# Reading an antibody interface on holo-[acyl-carrier-protein] synthase

The surface we followed was mostly helical, with exposed hydrophobic side chains set among charged ones and a few loop residues alongside. It belongs to holo-[acyl-carrier-protein] synthase from an unclassified Hydrogenobaculum, and the binder covering it was an antibody Fv.

Target sequence: MLGIDIIKNIRIAKALERFGYHFLNRVYTEYEINLCKMNVECLSGRFAAKEASIKAFSFLSIRRFSFRDFEVVKSKNGIPELRIKDAYINDFLKAQKLKPFISISHEKEFSVAVCYITKEERIC

Starting Fv: VH: QVQLVQSGAEVKETGESLNISCKVSGNSFLYRFTSWVRQMPGNGLEWMGRIIGQDSDTNYRPSFQGHVTISADKSTSTAYLQWRSLKASDTAMYYCARLTIALNPKGKPNPTFGIWGQGTMVTVSS VL: EIVMTQSPLTLPVTPGAPASISCRSSQSLYYDDGVNLLDWYLQKPGQSPQLLIYLASDRLSGVPDRFSGSGSGTDFTLKISRVEAEDVGVYYCMQNDESYDFGQGTRLEIK

A model of the two together, with the target as the first chain:
């Protein structure tokens, strides 16, 4: 299950300044705001990752997802990782042995992200 | 560290044109708005409008629309505030300012004006 | 546009005494999840404005704990528990919801 999204960084910059708290609170968690601050590439990458995740998770046909269902955290190695905020969805993923992965890339004007949901490998 | 450095004080007469500047240090000018704030003598602060360097998209407080022009030069990372014909009522201190995320270890983060230029005093005599 | 009304406009205070500044907005600044979009700034003589309090009550890191903000909806208060000489200047409230409307300012003076 695969989702992809690309966004112009300028659109995030404008939304941030135009709508302030309302934009940030609608899309990002406190963790993500503290991590990115006003860094537009950081915010844009996470926006794209959440959009890609919404698209990928739509294949599960459970419900509609929103930005706040997802949180993009930094792992101990500094790599972006997707966290699911909903306990029911986490339980569903465990039961189905599914694991989501994300990747984010930036190029000047754009941020692009993918979300890939695949079967978790067995470890014996 | 981002700094906003404004042009020097101006003494002008009514009817003259004026262009004051705000130079943004660092590489953040393109994707960040720069705001202008007016402070008339004996009066408070008043947000005038803002511009983003990437495409010069500009927003004005309605009371300033058509009275001043806000522009940007992305090659020099500089925002401008311009008058075609000054009035005595344009006598004021003018600041450029920018949103930052306010920090409190136990509070919620939120954007607020955390970075200000040093101000440009404009005096217009009749 | 939200009208922000401060009182008093001038506040003479004896050193070491408490001070209280009121800010009233023409419409509610209270939003979902208990947030009030109201900030307090201090402009010291000859300086640019500086942030003290945001979201009505959150003190910016590095601001002395003698400063506190309170209030919700349309009525907000900035308090200084013990005024010091360095606190002299003009205090502004500002609504921080899509546009930016400042109060008229309160000039704090030492008697």
């Amino acid at each position: 299950m695969l989702g992809i999204d690309i966004i112009k960084n300028i659109r995030i910059a404008k939304a941030l300044e135009r709508f302030g708290y309302h934009f940030l609170n609608r899309v990002y968690t406190e963790y993500e705001i503290n991590l990115c601050k006003m860094n537009v590439e950081c915010l844009s990458g996470r926006f794209a990752a959440k959009e890609a995740s919404i698209k990928a998770f739509s294949f599960l046909s459970i419900r509609r997802f929103s930005f706040r269902d997802f949180e993009v955290v930094k792992s101990k190695n500094g790599i972006p990782e997707l966290r699911i905020k909903d306990a029911y969805i986490n339980d569903f993923l465990k039961a189905q042995k599914l694991k989501p992965f994300i990747s984010i890339s930036h190029e000047k004007e754009f941020s692009v992200a993918v979300c890939y949901i695949t079967k978790e490998e067995r470890i014996c | 560290q981002v700094q906003l450095v404004q042009s020097g004080a101006e003494v002008k007469e009514t009817g003259e044109s004026l262009n004051i500047s705000c130079k943004v240090s660092g590489n953040s000018f393109l994707y960040r708005f720069t705001s202008w704030v007016r402070q008339m003598p004996g009066n408070g602060l008043e947000w005038m409008g803002r511009i983003i360097g990437q495409d010069s998209d500009t927003n004005y407080r309605p009371s300033f629309q058509g009275h001043v022009t806000i522009s940007a030069d992305k090659s020099t990372s500089t925002a401008y505030l311009q008058w075609r014909s000054l009035k005595a009522s344009d006598t004021a201190m003018y600041y450029c300012a920018r949103l930052t995320i306010a920090l409190n270890p136990k509070g919620k983060p939120n954007p607020t004006f955390g970075i200000w230029g040093q101000g440009t005093m404009v005096t217009v005599s009749s | 546009e939200i009208v922000m009304t401060q009182s008093p406009l001038t506040l003479p205070v004896t050193p070491g005494a408490p001070a209280s500044i009121s800010c009233r907005s023409s419409q509610s600044l209270y939003y979902d999840d208990g947030v009030n979009l109201l900030d307090w700034y201090l402009q010291k003589p000859g300086q640019s404005p500086q942030l003290l309090i945001y979201l009505a009550s959150d003190r910016l890191s590095g601001v002395p704990d003698r400063f506190s903000g309170s209030g919700s909806g349309t009525d907000f208060t900035l308090k200084i528990s013990r005024v010091e000489a360095e606190d002299v200047g003009v205090y502004y409230c500002m609504q921080n919801d899509e546009s930016y409307d400042f109060g008229q300012g309160t000039r704090l003076e030492i008697k």

Every structure and every change in binding here was computed from a modelled interface, and none was measured. A script chose the substitutions, and each mutant was compared with its parent, the best design up to that point. Binder residues are labelled heavy or light, and unlabelled ones belong to the target. Numbering runs sequentially along each chain, without an antibody scheme.

## 1. Heavy K108Y/P109A

We began in CDR-H3, where heavy K108 grazed E30 and heavy P109 lay against E30 and I33. With heavy K108Y/P109A introduced, the predicted verdict was improvement, and this mutant became the parent.

Heavy Y108 packed on Y21, while heavy A109 kept I33 and made a backbone hydrogen bond to N25. Heavy L103 also reached E30 and N34. Replacing proline frees a backbone NH, which may have helped, but neither substitution was tested alone.

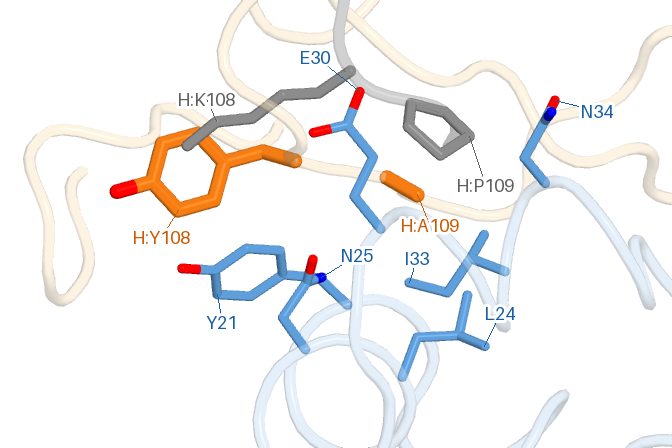
Heavy K108Y/P109A near target Y21, N25, E30 and I33, with old side chains gray, new ones orange and target residues blue. Each close-up shows one of several predicted models, with close polar atoms joined by dashes; the discussion ignores those that don't recur across predictions.

## 2. Light Y31G/D32P

In CDR-L1, light Y31 rested on H22 and light D32 brushed Y21. When light Y31G/D32P was applied, predicted binding stayed about flat, so the parent stood.

The glycine held no steady contact, but the proline packed on Y21 and H22, perhaps making up for the missing ring.

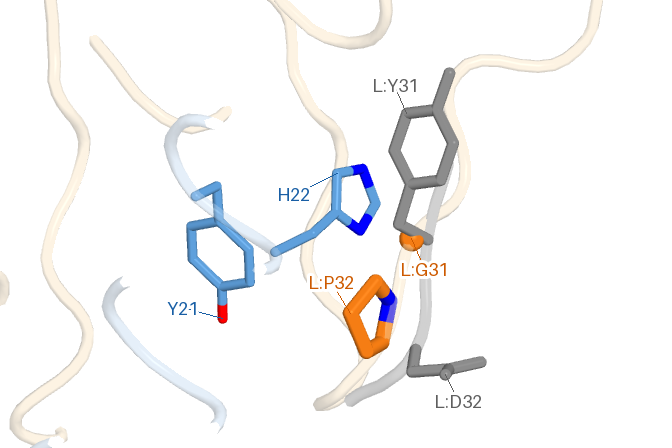
Light Y31G/D32P beside target Y21 and H22.

## 3. Heavy D55E, light L37I

Heavy D55, in CDR-H2, formed a salt bridge with K14, and light L37, in CDR-L1, touched Y21. As a result of heavy D55E/light L37I, much predicted affinity was lost.

The isoleucine still reached Y21. The glutamate, however, gave up K14 and lay on I10, close to E109. One extra methylene may have traded attraction for repulsion.

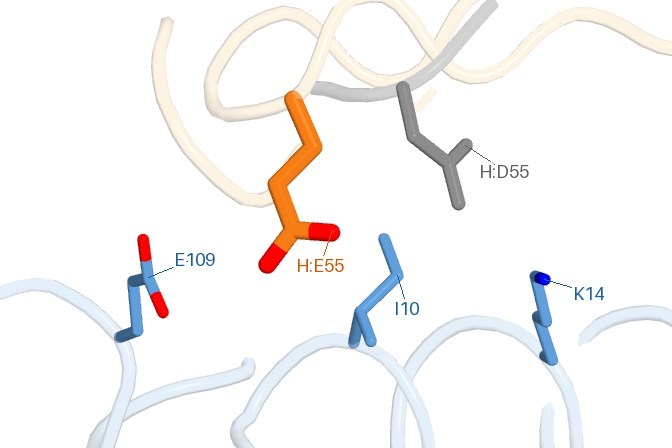
Heavy D55E among target I10, K14 and E109.

## 4. Heavy L103F, light L37S

Heavy L103, in CDR-H3, covered E30, I33 and N34, while light L37 met Y21. For heavy L103F/light L37S, the computed binding call was greatly weakened.

The phenylalanine shifted to I33 and K37, the serine made no lasting contact, and light D97 lost its hydrogen bond to H22. Either the bulkier ring or the reduced cover on Y21 could have been responsible.

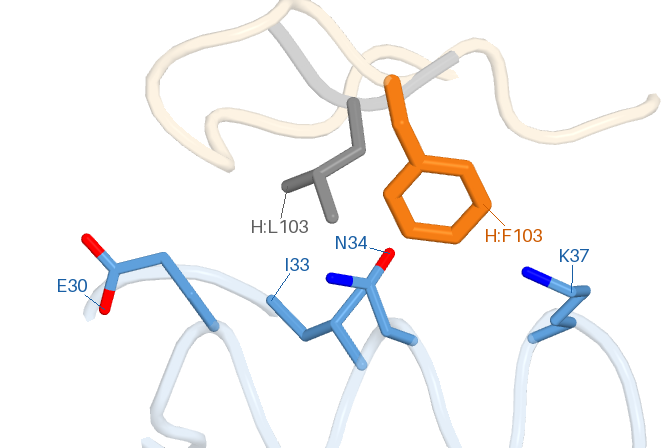
Heavy L103F with target E30, I33, N34 and K37.

## 5. Heavy R32I/I101L

Heavy R32, in CDR-H1, paired with E17 and leaned on M38. Heavy I101, in CDR-H3, sat against L24, I33, K37 and M38. Scored against the parent, heavy R32I/I101L was predicted to bind worse.

Heavy I32 had no steady partner, and heavy L101 lost I33. Heavy R50 took up a salt bridge to E17, apparently without offsetting those losses.

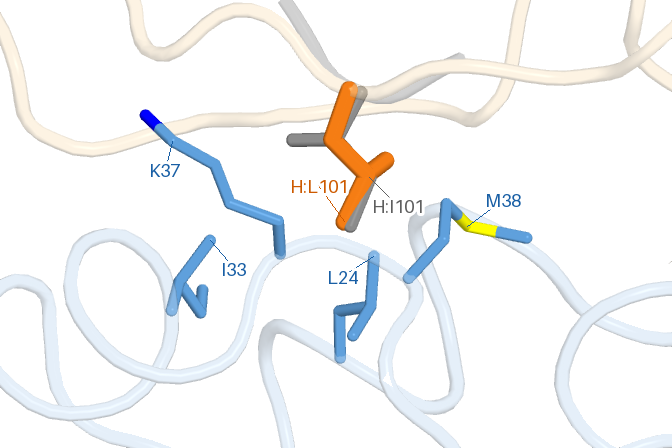
Heavy I101L against target L24, I33, K37 and M38.

## 6. Heavy I101L, light D97L

Heavy I101 lay on that same patch, and light D97, in CDR-L3, hydrogen-bonded to H22. With heavy I101L/light D97L introduced, the modelled verdict was severe impairment.

This time heavy L101 kept all its neighbours. Light L97, whose side chain cannot hydrogen-bond, left H22, and light L37 slipped off Y21. That made the light-chain substitution the likelier cause.

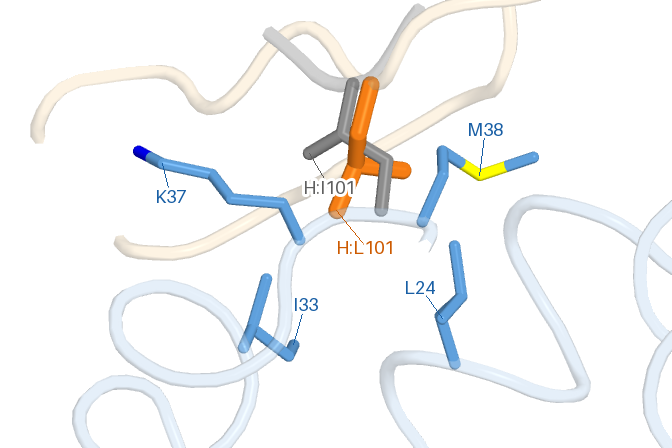
Heavy I101L amid target L24, I33, K37 and M38.

## 7. Heavy Y31L/Y108H

Heavy Y31, in CDR-H1, spanned N9, I10, A13 and V40, and heavy Y108 touched Y21. Applying heavy Y31L/Y108H left predicted binding roughly flat.

The leucine lost only A13, and the histidine stayed on Y21. Neither site seemed to need tyrosine specifically.

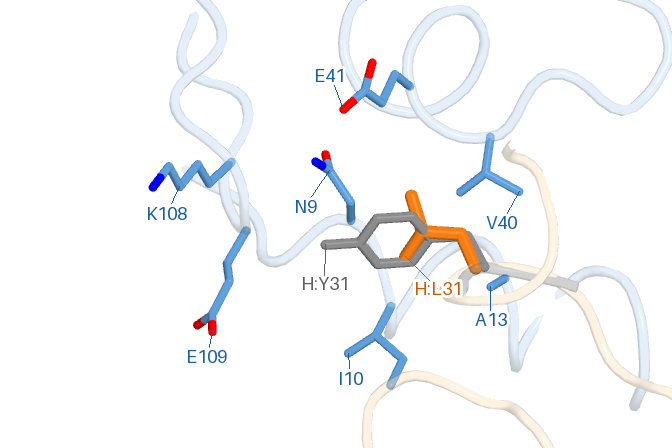
Heavy Y31L near target N9, I10, A13 and V40.

## 8. Heavy I101F/Y108F

The starting contacts were heavy I101 on L24, I33, K37 and M38, and heavy Y108 on Y21. Following heavy I101F/Y108F, predicted affinity was lost.

Heavy F108 retained Y21, but heavy F101 touched only L16 and M38, and heavy R50 ended up near the like-charged R18. The ring probably fitted the isoleucine's space poorly.

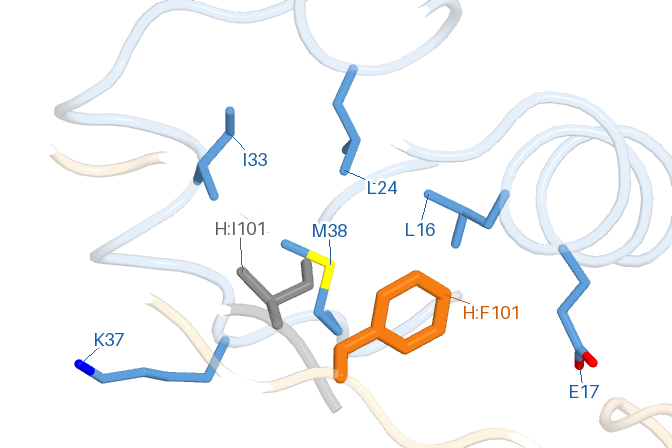
Heavy I101F with target L16, L24, I33, K37 and M38.

## 9. Heavy D55E, light L37F

Here we returned to the heavy D55 bridge with K14 and the light L37 contact with Y21. The computed call for heavy D55E/light L37F was sharply weakened binding.

The complex could not be placed reliably, so contacts offered no explanation. Both mutants carrying heavy D55E had now fared badly, though each also altered light L37.

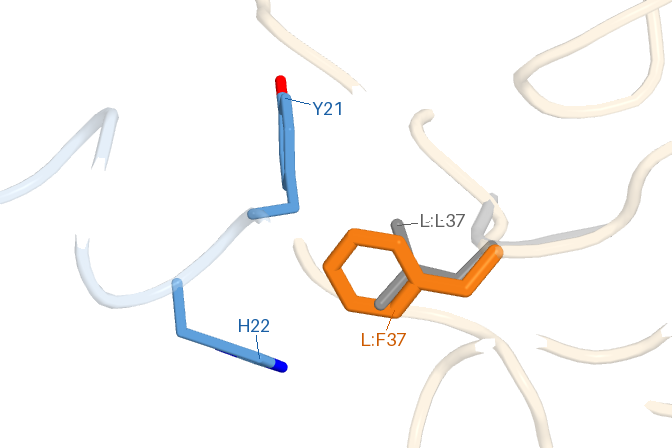
Light L37F with target Y21 and H22.

## 10. Heavy R32F/Y108F

Heavy R32 engaged E17 and M38, while heavy Y108 met Y21. Set against the parent, heavy R32F/Y108F was judged far worse in predicted binding.

Heavy F108 stayed on Y21, but heavy F32 found no stable contact. As in mutant 5, heavy F33 lost K14 and heavy L99 lost E17, suggesting that the arginine helped seat its neighbours. Heavy Y108F was never isolated, so it could have contributed.

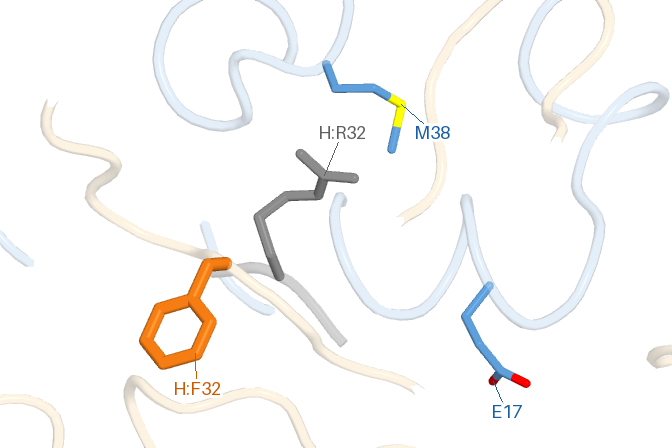
Heavy R32F beside target E17 and M38.

## 11. Heavy Y108H, light Y31T

These two tyrosines touched Y21 and H22, respectively. On introducing heavy Y108H/light Y31T, the predicted verdict was essentially no change.

The histidine kept Y21, while the threonine only skimmed Y21 and H22. As in mutant 2, the ring of light Y31 looked dispensable.

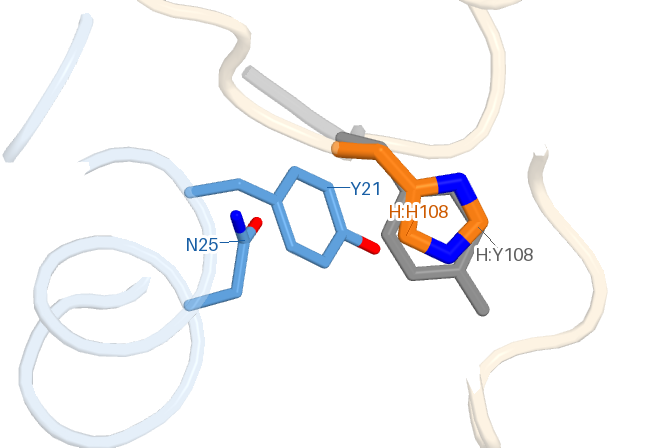
Heavy Y108H near target Y21 and N25.

## 12. Heavy D57E/P111L

Heavy D57, in CDR-H2, packed against K14 and paired with its charge. Heavy P111, in CDR-H3, touched G20 and L24. Once heavy D57E/P111L was applied, predicted binding went up, giving us a new parent.

The glutamate preserved the salt bridge. The leucine kept G20 and L24 and added L16, E17 and M38. Fuller hydrophobic packing was the plausible gain, although the two substitutions were not separated.

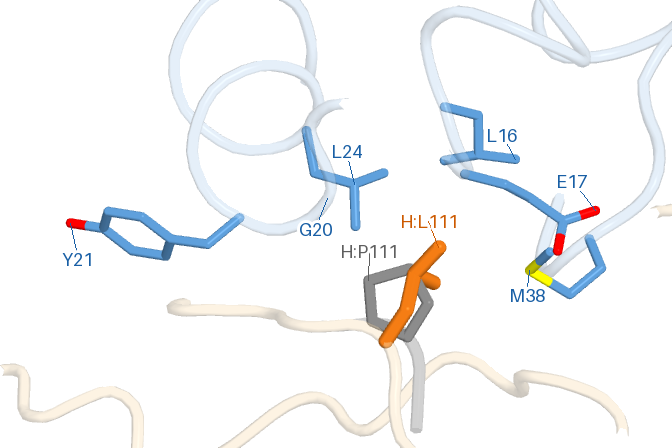
Heavy P111L among target L16, E17, G20, L24 and M38.

## 13. Heavy L99R/T100G

In CDR-H3, heavy L99 rested on E17 and heavy T100 grazed M38. With heavy L99R/T100G, predicted affinity was neither clearly gained nor lost.

The glycine remained marginal. Heavy R99 bonded to both the backbone and the charge of E17, and heavy R50 gained a bridge too. But heavy R32 lost its bridge, and heavy F33 and R50 lost hydrogen bonds, so E17 seemed merely to exchange partners.

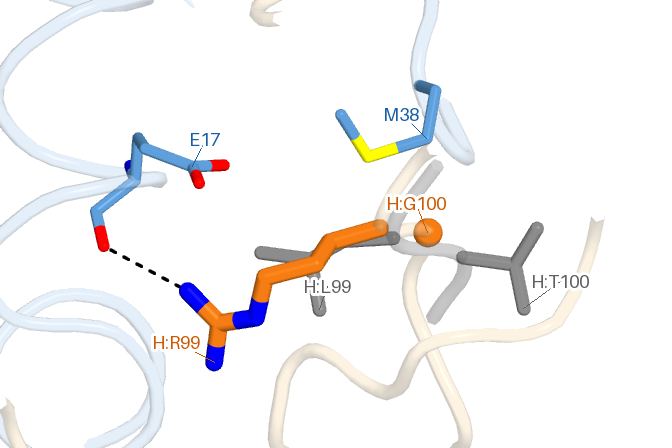
Heavy L99R/T100G beside target E17 and M38.

## 14. Heavy Y31V/Q54W

Heavy Y31 covered N9, I10, A13 and V40, and heavy Q54, in CDR-H2, touched I10. The computed binding call for heavy Y31V/Q54W was about unchanged.

The valine kept only V40, while the tryptophan lay on I10 and E109, and heavy E57 gained a bridge to R18. Those additions may have balanced the lost packing.

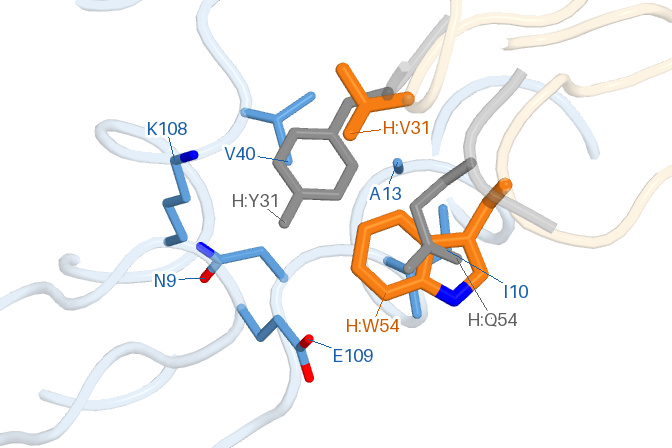
Heavy Y31V/Q54W near target N9, I10, V40 and E109.

## 15. Heavy L99R/I101V

Heavy L99 touched E17, and heavy I101 met L24, I33, K37 and M38. Compared with the parent, heavy L99R/I101V was judged roughly equivalent in modelled binding.

The partner exchange at E17 recurred. The valine retained only K37 and M38, at little apparent cost, perhaps because heavy L111 now also covered L24.

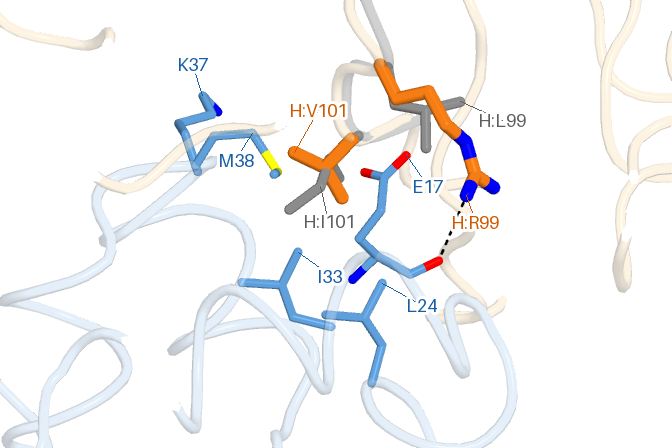
Heavy L99R/I101V with target E17, L24, I33, K37 and M38.

## 16. Light D32Q/L37F

In this parent, light D32 hydrogen-bonded to Y21 and light L37 packed against it. Introducing light D32Q/L37F brought a predicted verdict of little change.

The glutamine disengaged, but the phenylalanine covered Y21 and H22, and light Y31 reached Y21. This tolerance pointed toward heavy D55E as the problem in mutant 9, though the parents differed.

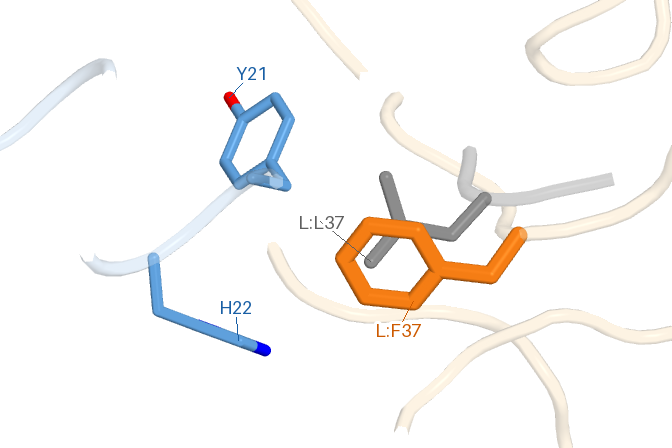
Light L37F against target Y21 and H22.

## 17. Heavy I101N, light L37R

Heavy I101 contacted L24, I33, K37 and M38, and light L37 contacted Y21. When heavy I101N/light L37R was applied, predicted binding went down steeply.

The asparagine kept only M38, and the arginine left Y21 to graze F19 and H22. Both placed polar groups where hydrophobic packing had been, a likely cost that could not be divided between them.

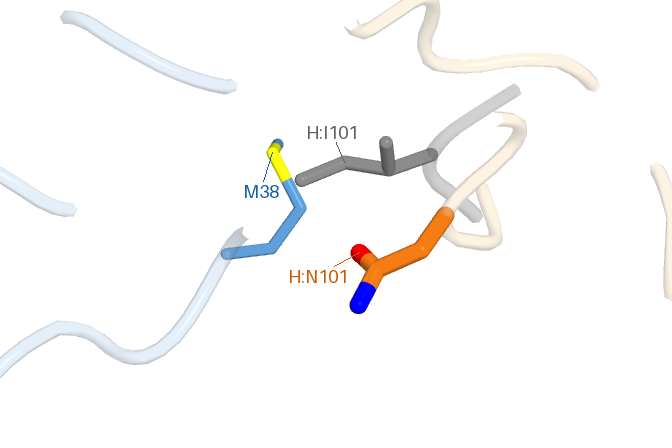
Heavy I101N near target M38, with the old binder laid onto the new pose.

## What this target wanted

The best design was mutant 12, carrying heavy D57E/K108Y/P109A/P111L and the original light chain. It was predicted to bind far better than the start, through a confidently modelled interface.

Final Fv: VH: QVQLVQSGAEVKETGESLNISCKVSGNSFLYRFTSWVRQMPGNGLEWMGRIIGQDSETNYRPSFQGHVTISADKSTSTAYLQWRSLKASDTAMYYCARLTIALNPKGYANLTFGIWGQGTMVTVSS VL: EIVMTQSPLTLPVTPGAPASISCRSSQSLYYDDGVNLLDWYLQKPGQSPQLLIYLASDRLSGVPDRFSGSGSGTDFTLKISRVEAEDVGVYYCMQNDESYDFGQGTRLEIK

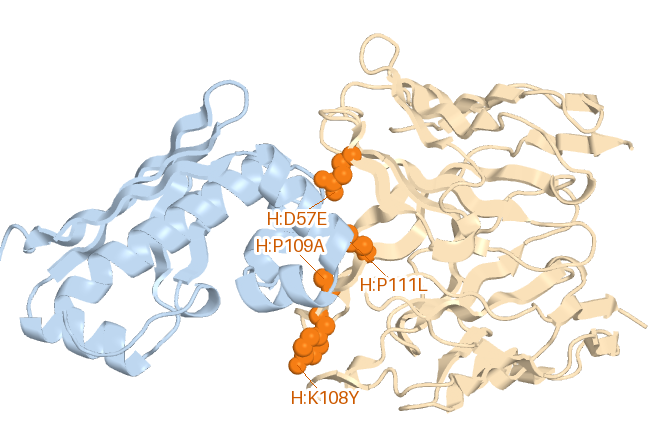
The final complex, with the target pale blue, the binder pale orange and side chains that differ from the start as orange spheres.

The predictions favored aliphatic packing around L16, L24, I33 and M38, supplied by leucine at heavy 111 and isoleucine, or possibly valine, at heavy 101. They favored alanine at heavy 109, with its backbone bond to N25, and a ring at heavy 108 against Y21. Light 37 suited leucine or phenylalanine on Y21, with light D97 holding H22.

Among the charges, they favored heavy R32 facing E17, and heavy D55 and E57 facing K14. Position 31 on either chain was forgiving, and an extra arginine at heavy 99 brought no clear benefit.

They argued against lengthening heavy D55, making heavy R32 or light D97 hydrophobic, putting phenylalanine at heavy 101 or 103, and placing polar side chains at heavy 101 or light 37. Because substitutions always came in pairs, each of these preferences remained an inference.